Predicted effects of side-chain edits in a helical minibinder against an ester cyclase

An aspartate in the short loop between two helices stands out at this site, because it offers a negative charge beside a helix face lined mostly with small alanines. The target is an ester cyclase from the Terrabacteria group, and the sequence shown may be one domain of it. The binder is a 91-residue minibinder that meets the site with two helices.

Target sequence: MFDKKANIAAQEAFGEAVNTGDLDAFDGLVDPKSVDHDPAPGQQPGPEGYKQFFTEMRTAFPDLHIEVENLVADDDQVAFAYTLTGTHEGPFQGHEATGKSVQVRGLQISRFADGKLTERWGSTDEVGILTQLGVN

Starting design: NEKKRRRKRMRQALRGILIAALIIKHEYEDEEISQITDEIREVIRELIQEIIKDSPDSKKIIFELMQQLRELLKKLIAAVKRAKEEQAAQQ

Computed backbone of the complex, before any changes:
């Protein structure tokens, strides 16, 4: 039986890890057998998948920032809407840095067991990112 | 190397403090506690970013931020004691 408040705190800590680049935090936040139902191409399972993904994102957008705008939770799931911002200063999906800033919407649902992320569904508006960068 | 391992231990301790503060924030739903935990979250964010940055001035900045964190934790402990006393009085 999960403490809903602990799951919300864990999701907020996940966001802090992304926003600070302290991605080793995922080892304590993500179950080794976690499943992402909407994975990035080539994403490994578990915490390593998120470390790899956010390393790539922060290489492209060193000032990557996730701001949660709305969040709801039940006994084992946390669903949230966020704004993602960043300045394109490194390679992204084969496109060299443009120097342009992006601001897009995303939504995620995280399921937790014993305070660790076990499943995730969701999407960030990647078409919006590419459009704002002027590369699609 | 030993410097890299020391930085990892510092981040691990800060993560533990962050999660505990966030749980307290949601457990009490108290305006004073919420404000203190928001400040703790901000200071921890700055600490982690400075540890990762590791610039020539980082040691001094980290020391000053750790002192700020210690004071905020004292305030949080006091606010939690107040909130517990209020809950006990209401049953």
């Amino acid at each position: 039986m999960f403490d809903k408040k602990a799951n919300i705190a864990a999701q907020e800590a996940f966001g802090e890890a992304v926003n600070t680049g302290d991605l080793d935090a995922f080892d304590g936040l993500v179950d080794p057998k976690s499943v992402d139902h909407d994975p990035a191409p080539g994403q490994q399972p578990g915490p390593e998948g998120y470390k790899q993904f956010f390393t790539e994102m922060r290489t492209a957008f060193p000032d990557l920032h996730i701001e949660v705008e709305n969040l709801v939770a039940d006994d084992d799931q946390v669903a949230f809407a966020y704004t993602l911002t960043g300045t394109h200063e490194g390679p992204f999906q084969g496109h060299e840095a443009t120097g342009k800033s992006v601001q897009v919407r995303g939504l995620q649902i995280s399921r937790f067991a014993d305070g660790k992320l076990t499943e995730r569904w969701g999407s960030t508006d990647e078409v919006g990112i590419l459009t704002q960068l002027g590369v699609n | 190397n030993e410097k890299k391992r020391r930085r990892k231990r510092m981040r691990q301790a800060l993560r533990g403090i962050l999660i505990a503060a966030l749980i307290i924030k949601h457990e009490y739903e108290d305006e004073e506690i919420s404000q203190i935990t928001d400040e703790i979250r901000e200071v921890i964010r700055e600490l982690i970013q400075e540890i990762i940055k590791d610039s020539p001035d980082s040691k001094k900045i980290i020391f000053e931020l750790m002192q700020q964190l210690r004071e905020l934790l004292k305030k949080l402990i006091a606010a939690v004691k107040r909130a517990k006393e209020e809950q006990a009085a209401q049953q």

The aspartate is the target's Asp22. In the starting design, Arg11 and Arg15 on the binder's helix 1 form salt bridges with it, and Ile48 and Ile52 on helix 2 pack against it. Farther along helix 1, Leu18, Ile19, Leu22 and Ile23 lie over the target's Ala6, Ala9 and Ala13, and Glu27 pairs with the target's Lys5. On helix 2, Arg41 and Arg45 pair with the target's Glu16. Structures and effects alike are computed, not measured: each effect reflects how a prediction model scores the interface. The template is the best design so far, beginning with the starting design.

1. This design changes arginine 15 to methionine and leucine 18 to phenylalanine, both on helix 1. It is far less likely to bind than the template, by the model. Arg15 had a salt bridge with the target's Asp22 and packed on Ala25, while Leu18 packed on Ala13 and Glu16. The model gives no trustworthy placement for the edited pair, so new contacts cannot explain the drop. Losing the charge opposite Asp22 may contribute. The template is unchanged.

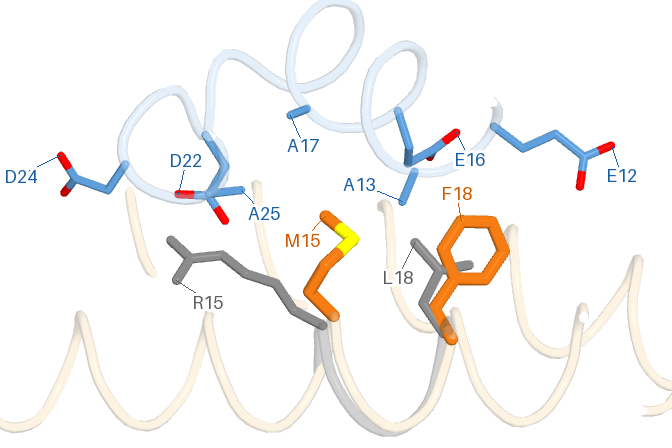
Arginine 15 to methionine and leucine 18 to phenylalanine, near the target's Ala13, Glu16, Asp22 and Ala25, with the old side chains gray, the new ones orange and the target's residues blue. These views use one predicted model apiece and draw its polar contacts as dashes; the text counts only contacts that most of the models share.

2. Here leucine 22 becomes methionine on helix 1 and arginine 41 becomes glycine on helix 2. By the model, binding is again far less likely. Leu22 packed on the target's Ala9 and Glu12, and Arg41 both packed on Glu16 and formed a salt bridge with it. No reliable pose emerges for the variant. Glycine has no side chain with which to replace the arginine's charge, a probable part of the loss. The template stays.

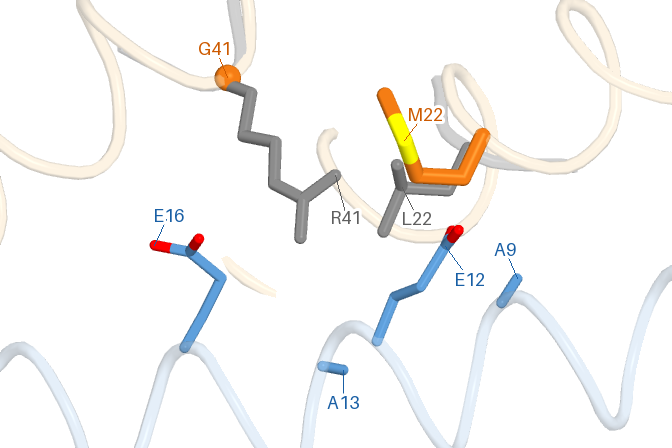
Leucine 22 to methionine and arginine 41 to glycine, near the target's Ala9, Glu12, Ala13 and Glu16.

3. Arginine 11 to lysine joins arginine 15 to methionine on helix 1. The model rates this design less likely to bind than the template. Lys11 keeps a salt bridge with the target's Asp22 but loses the one Arg11 had with Asp24. Met15 gives up its salt bridge with Asp22 and packs on Ala13, Ala17 and Ala25 instead. The extra nonpolar contact apparently does not repay the lost charge pairing. The template is kept.

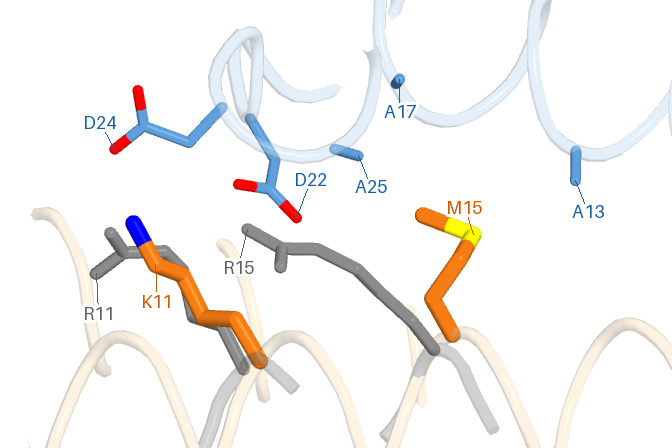
Arginine 15 to methionine and arginine 11 to lysine, near the target's Ala17, Asp22, Asp24 and Ala25.

4. Two helix 1 edits are paired: leucine 18 to phenylalanine and leucine 22 to valine. The result is more likely to bind, by the model, and becomes the new template. Phe18 adds the target's Glu12 to the Ala13 and Glu16 that Leu18 already packed on, while the smaller Val22 keeps Ala9 and drops Glu12. Nearby, Ile23 gains packing on Lys5 and Ala9, although His26 loses a hydrogen bond to Glu12. A broad ring beside a slimmer neighbor may fit this surface better, but the two edits are not separated.

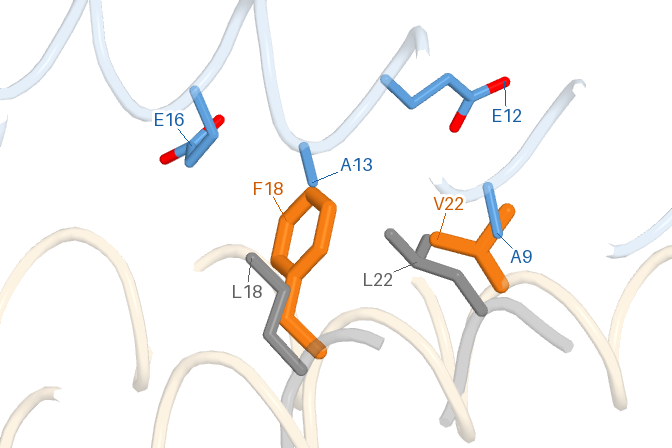
Leucine 18 to phenylalanine and leucine 22 to valine, near the target's Ala9, Glu12, Ala13 and Glu16.

5. Arginine 15 to histidine and glutamate 27 to serine, at opposite ends of the helix 1 contact face, make a design far less likely to bind, by the model. His15 still reaches the target's Asp22, now through a hydrogen bond in place of the salt bridge, and still packs on Ala25. Ser27 has almost no contact with Lys5, on which Glu27 packed. Weaker charge complementarity at both positions is a plausible cause. The template is retained.

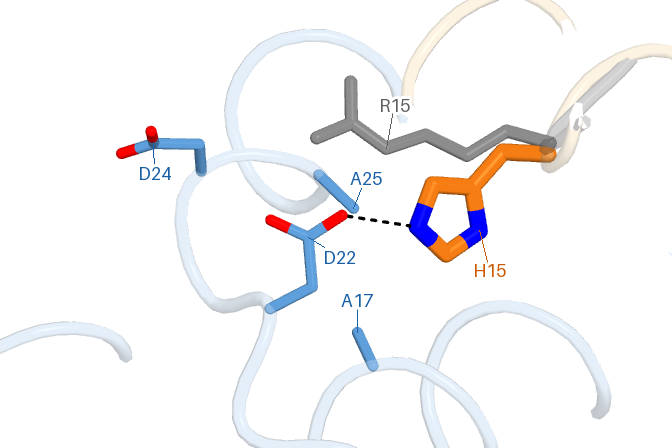
Arginine 15 to histidine, near the target's Ala17, Asp22, Asp24 and Ala25.

6. With arginine 15 to tyrosine on helix 1 and glutamine 49 to serine on helix 2, binding is far less likely, by the model. Tyr15 is well occupied: it packs on the target's Ala17, Asp22 and Ala25 and hydrogen-bonds to Asp22. It carries no positive charge, however, which may matter more here than the added contact. Ser49 is shorter and all but loses Thr20, on which Gln49 packed. The template does not change.

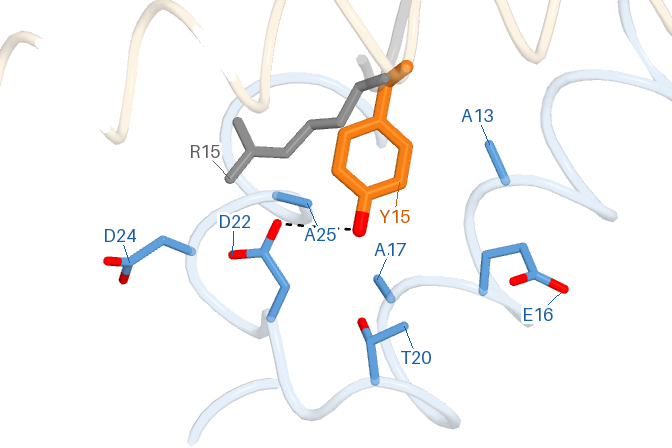
Arginine 15 to tyrosine, near the target's Ala17, Asp22, Asp24 and Ala25.

7. Arginine 11 to tyrosine and histidine 26 to glutamine, both on helix 1, yield a design that the model finds far less likely to bind. Arg11 had salt bridges with the target's Asp22 and Asp24, and His26 packed on Lys5 and Ile8. The variant's predicted placement is too uncertain to read contacts from. Tyrosine cannot supply arginine's positive charge beside two aspartates, which probably hurts. The template stands.

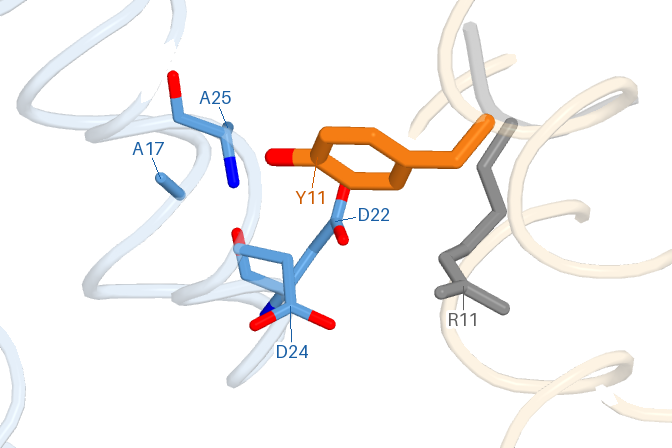
Arginine 11 to tyrosine, laid onto the earlier design's pose, near the target's Ala17, Asp22, Asp24 and Ala25.

8. Isoleucine 19 to methionine on helix 1 comes with arginine 41 to lysine on helix 2. This design is more likely to bind, by the model, and both edits enter the template. Met19 packs on the target's Ala9 as well as the Ala13 that Ile19 touched. Lys41 preserves the salt bridge that Arg41 has with Glu12 in this template. Val22 also gains contact with Ile8 and Glu12. Methionine's longer, flexible chain may cover the alanines better, though the pair was tested only together.

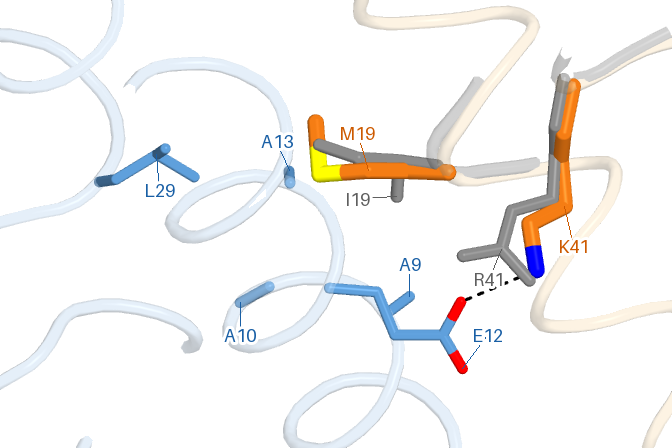
Isoleucine 19 to methionine and arginine 41 to lysine, near the target's Ala9, Ala10, Glu12 and Ala13.

9. Isoleucine 23 to tyrosine and arginine 45 to lysine leave predicted binding about as likely as before. On helix 1, Ile23 packed on the target's Met1, Ala6 and Ala9; Tyr23 instead packs on Asp3, Lys5 and Ala6 and hydrogen-bonds to Asp3. On helix 2, Lys45 loses Arg45's salt bridge with Glu16 but packs on Glu16 and Thr20, and its backbone hydrogen-bonds to Glu16. Gains and losses may roughly cancel. The edits are not carried forward.

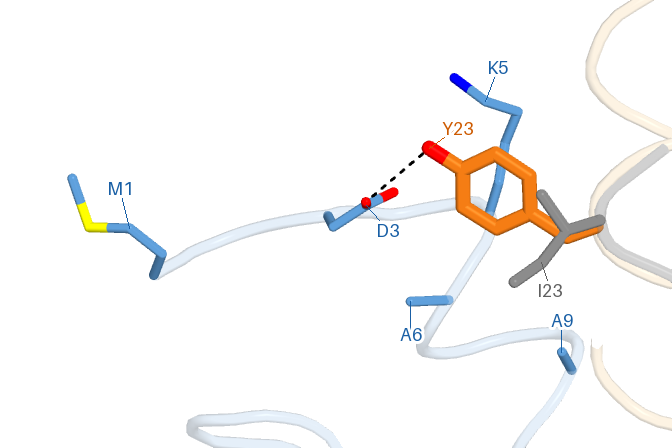
Isoleucine 23 to tyrosine, near the target's Met1, Asp3, Lys5, Ala6 and Ala9.

10. Valine 22 to phenylalanine on helix 1 and lysine 41 to tyrosine on helix 2 form the next design, which is far less likely to bind, by the model. Val22 packed on the target's Ile8, Ala9 and Glu12, and Lys41 held a salt bridge with Glu12. The model cannot place the variant with confidence. Phenylalanine may be too bulky for position 22, and tyrosine lacks lysine's charge, but the two effects cannot be told apart. The template remains.

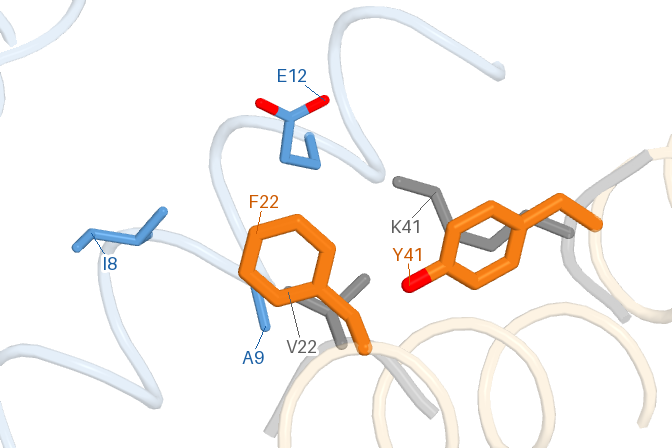
Valine 22 to phenylalanine and lysine 41 to tyrosine, near the target's Ile8, Ala9 and Glu12.

11. Histidine 26 to tyrosine on helix 1 and arginine 45 to histidine on helix 2 are made together. Binding becomes more likely, by the model, and this design is the new template. Tyr26 packs on the same target residues as His26 did, Lys5 and Ile8. His45 trades Arg45's salt bridge with Glu16 for a hydrogen bond and packs on Asn19 and Thr20 as well as Glu16. The wider contact at position 45 may help, although the gain cannot be assigned to either edit.

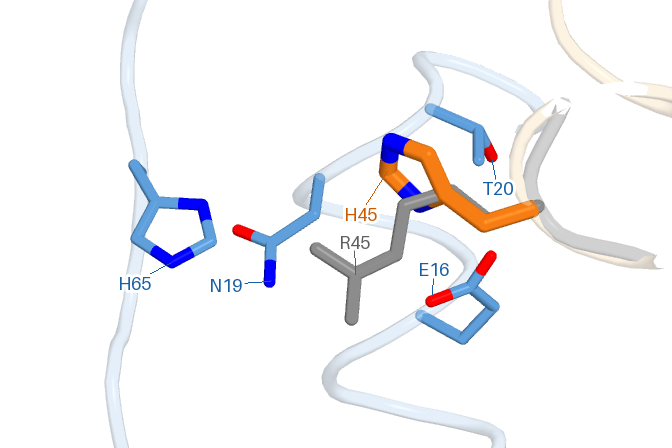
Arginine 45 to histidine, near the target's Glu16, Asn19, Thr20 and His65.

12. Lysine 3 to glutamate, near the start of helix 1, and glutamine 49 to leucine, on helix 2, make no real difference to predicted binding. Residue 3 has no lasting contact with the target in either form. Leu49 packs on the target's Thr20 just as Gln49 did. With the contacts essentially unchanged, a flat result is unsurprising. The template keeps Lys3 and Gln49.

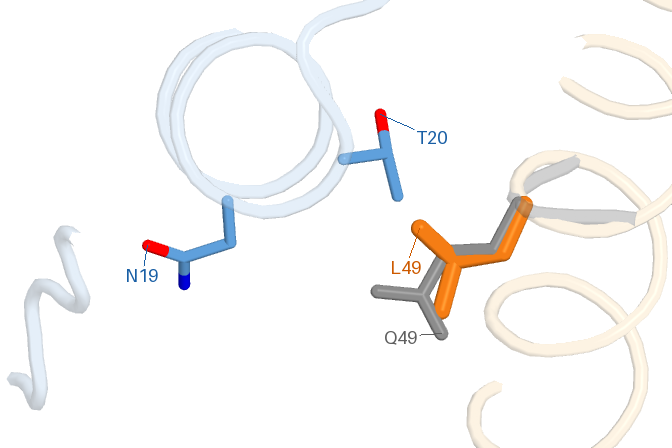
Glutamine 49 to leucine, near the target's Asn19 and Thr20.

13. Methionine 19 to lysine and isoleucine 23 to proline both fall within helix 1. The design is far less likely to bind, by the model. Met19 packed on the target's Ala9, Ala10, Ala13 and Leu29, and Lys19 only grazes that area. Ile23 packed on Phe2, Lys5, Ala6 and Ala9, of which Pro23 keeps Ala9 alone. A charged chain suits this nonpolar patch poorly, and proline tends to disrupt helices; either could account for the loss. The template is unaltered.

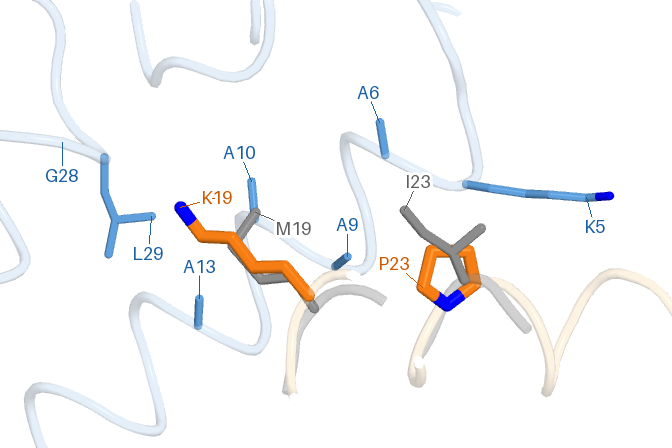
Methionine 19 to lysine and isoleucine 23 to proline, near the target's Ala6, Ala9, Ala10, Ala13 and Leu29.

14. Arginine 11 to lysine on helix 1 and isoleucine 52 to phenylalanine on helix 2 give a design about as likely to bind as the template, by the model. Lys11 loses the salt bridges with the target's Asp22 and Asp24 and makes only slight contact with Asp22. Phe52 packs on Gly21 in addition to the Asp22 that Ile52 touched. The larger ring may offset the weaker charge pairing, but the pair does not show this directly. The template carries on.

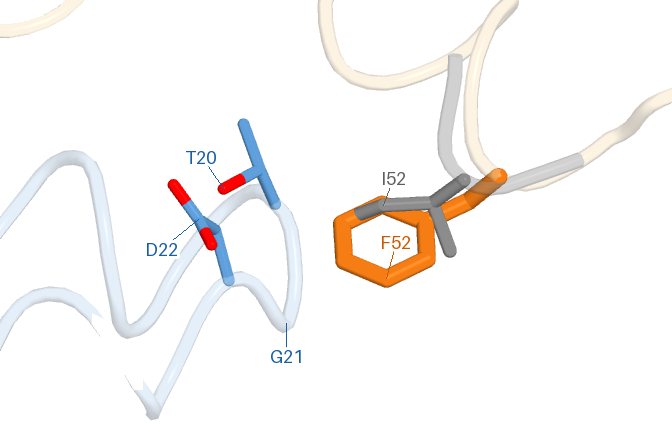
Isoleucine 52 to phenylalanine, near the target's Thr20, Gly21 and Asp22.

15. Phenylalanine 18 to arginine and glutamate 27 to serine, both on helix 1, leave a design far less likely to bind, by the model. Phe18 packed on the target's Glu12, Ala13 and Glu16; Arg18 packs on Glu16 only. Ser27 nearly loses Lys5. Tyr26 gains a hydrogen bond to Glu12, yet Arg15 and Met19 both lose packing on Ala13. Loss of the nonpolar ring over Ala13 is a likely factor. The template holds.

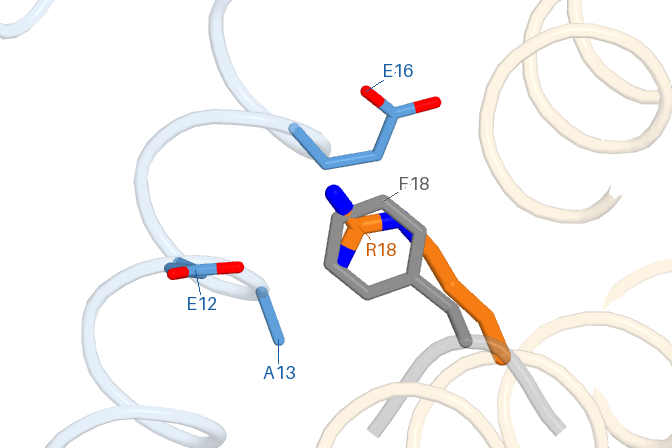
Phenylalanine 18 to arginine, near the target's Glu12, Ala13 and Glu16.

16. Phenylalanine 18 to methionine is combined with histidine 45 to lysine on helix 2. Again the model predicts far less likely binding. Met18 keeps the target's Ala13 and Glu16 but loses Glu12. Lys45 packs only on Thr20, without His45's hydrogen bond to Glu16 or its contact with Asn19. Both replacements lack an aromatic ring, which may explain the narrower contact. Neither edit is adopted.

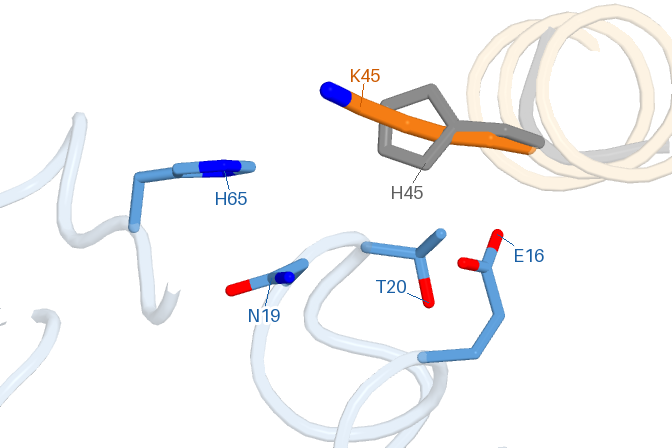
Histidine 45 to lysine, near the target's Glu16, Asn19, Thr20 and His65.

17. Phenylalanine 18 to arginine appears with isoleucine 52 to histidine on helix 2. This design, too, is far less likely to bind, by the model. Arg18 forms a salt bridge with the target's Glu16 but gives up Glu12 and Ala13. His52 still packs on Asp22 and adds a hydrogen bond to it. New polar contacts evidently do not make up for the lost nonpolar packing in this prediction. The template is unchanged.

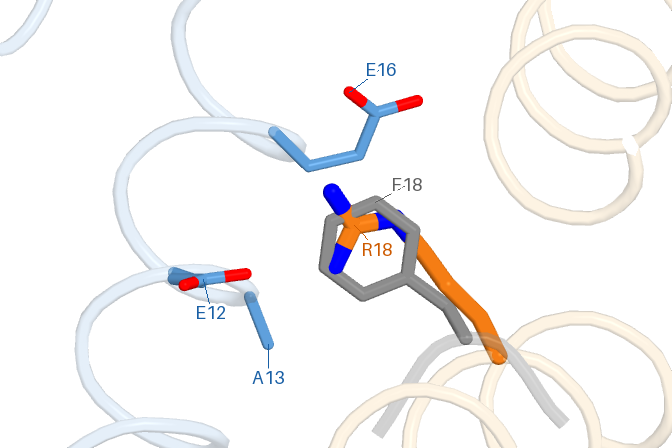
Phenylalanine 18 to arginine, near the target's Glu12, Ala13 and Glu16.

The best design overall is therefore the one formed in design 11. It differs from the starting design by Phe18, Met19, Val22, Tyr26, Lys41 and His45, and is far more likely to bind than that design, by the model.

Final design: NEKKRRRKRMRQALRGIFMAAVIIKYEYEDEEISQITDEIKEVIHELIQEIIKDSPDSKKIIFELMQQLRELLKKLIAAVKRAKEEQAAQQ

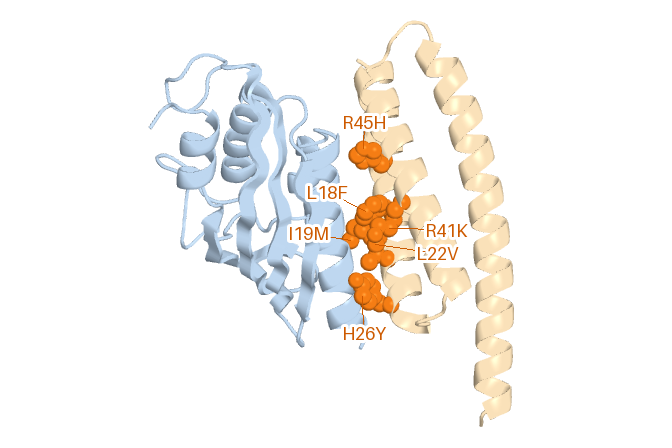
The whole final complex, with the target pale blue, the binder pale orange and the side chains that differ from the start shown as orange spheres.

What the predictions favor on this target is a nonpolar strip on helix 1 with charge matched at its edges. Position 18 favors phenylalanine: arginine and methionine there appear only in much weaker designs. Position 19 favors methionine over the alanines, and position 22 a small valine, since methionine and phenylalanine at 22 both accompany large losses. Position 23 suits isoleucine, tolerates tyrosine and should avoid proline. Tyrosine serves at position 26.

Near Asp22, arginine is the safest choice at positions 11 and 15. Lysine at 11 has mixed results, and methionine, histidine and tyrosine at 15 all come with losses. Glutamate at 27 suits Lys5 better than serine does. On helix 2, position 41 needs a positive charge facing Glu12, and histidine at 45 is favored beside Glu16 and Thr20. Position 49 accepts glutamine or leucine, and position 52 isoleucine or phenylalanine. Because every design carried two edits, these preferences are predictions about combinations, and the share owed to any single residue remains uncertain.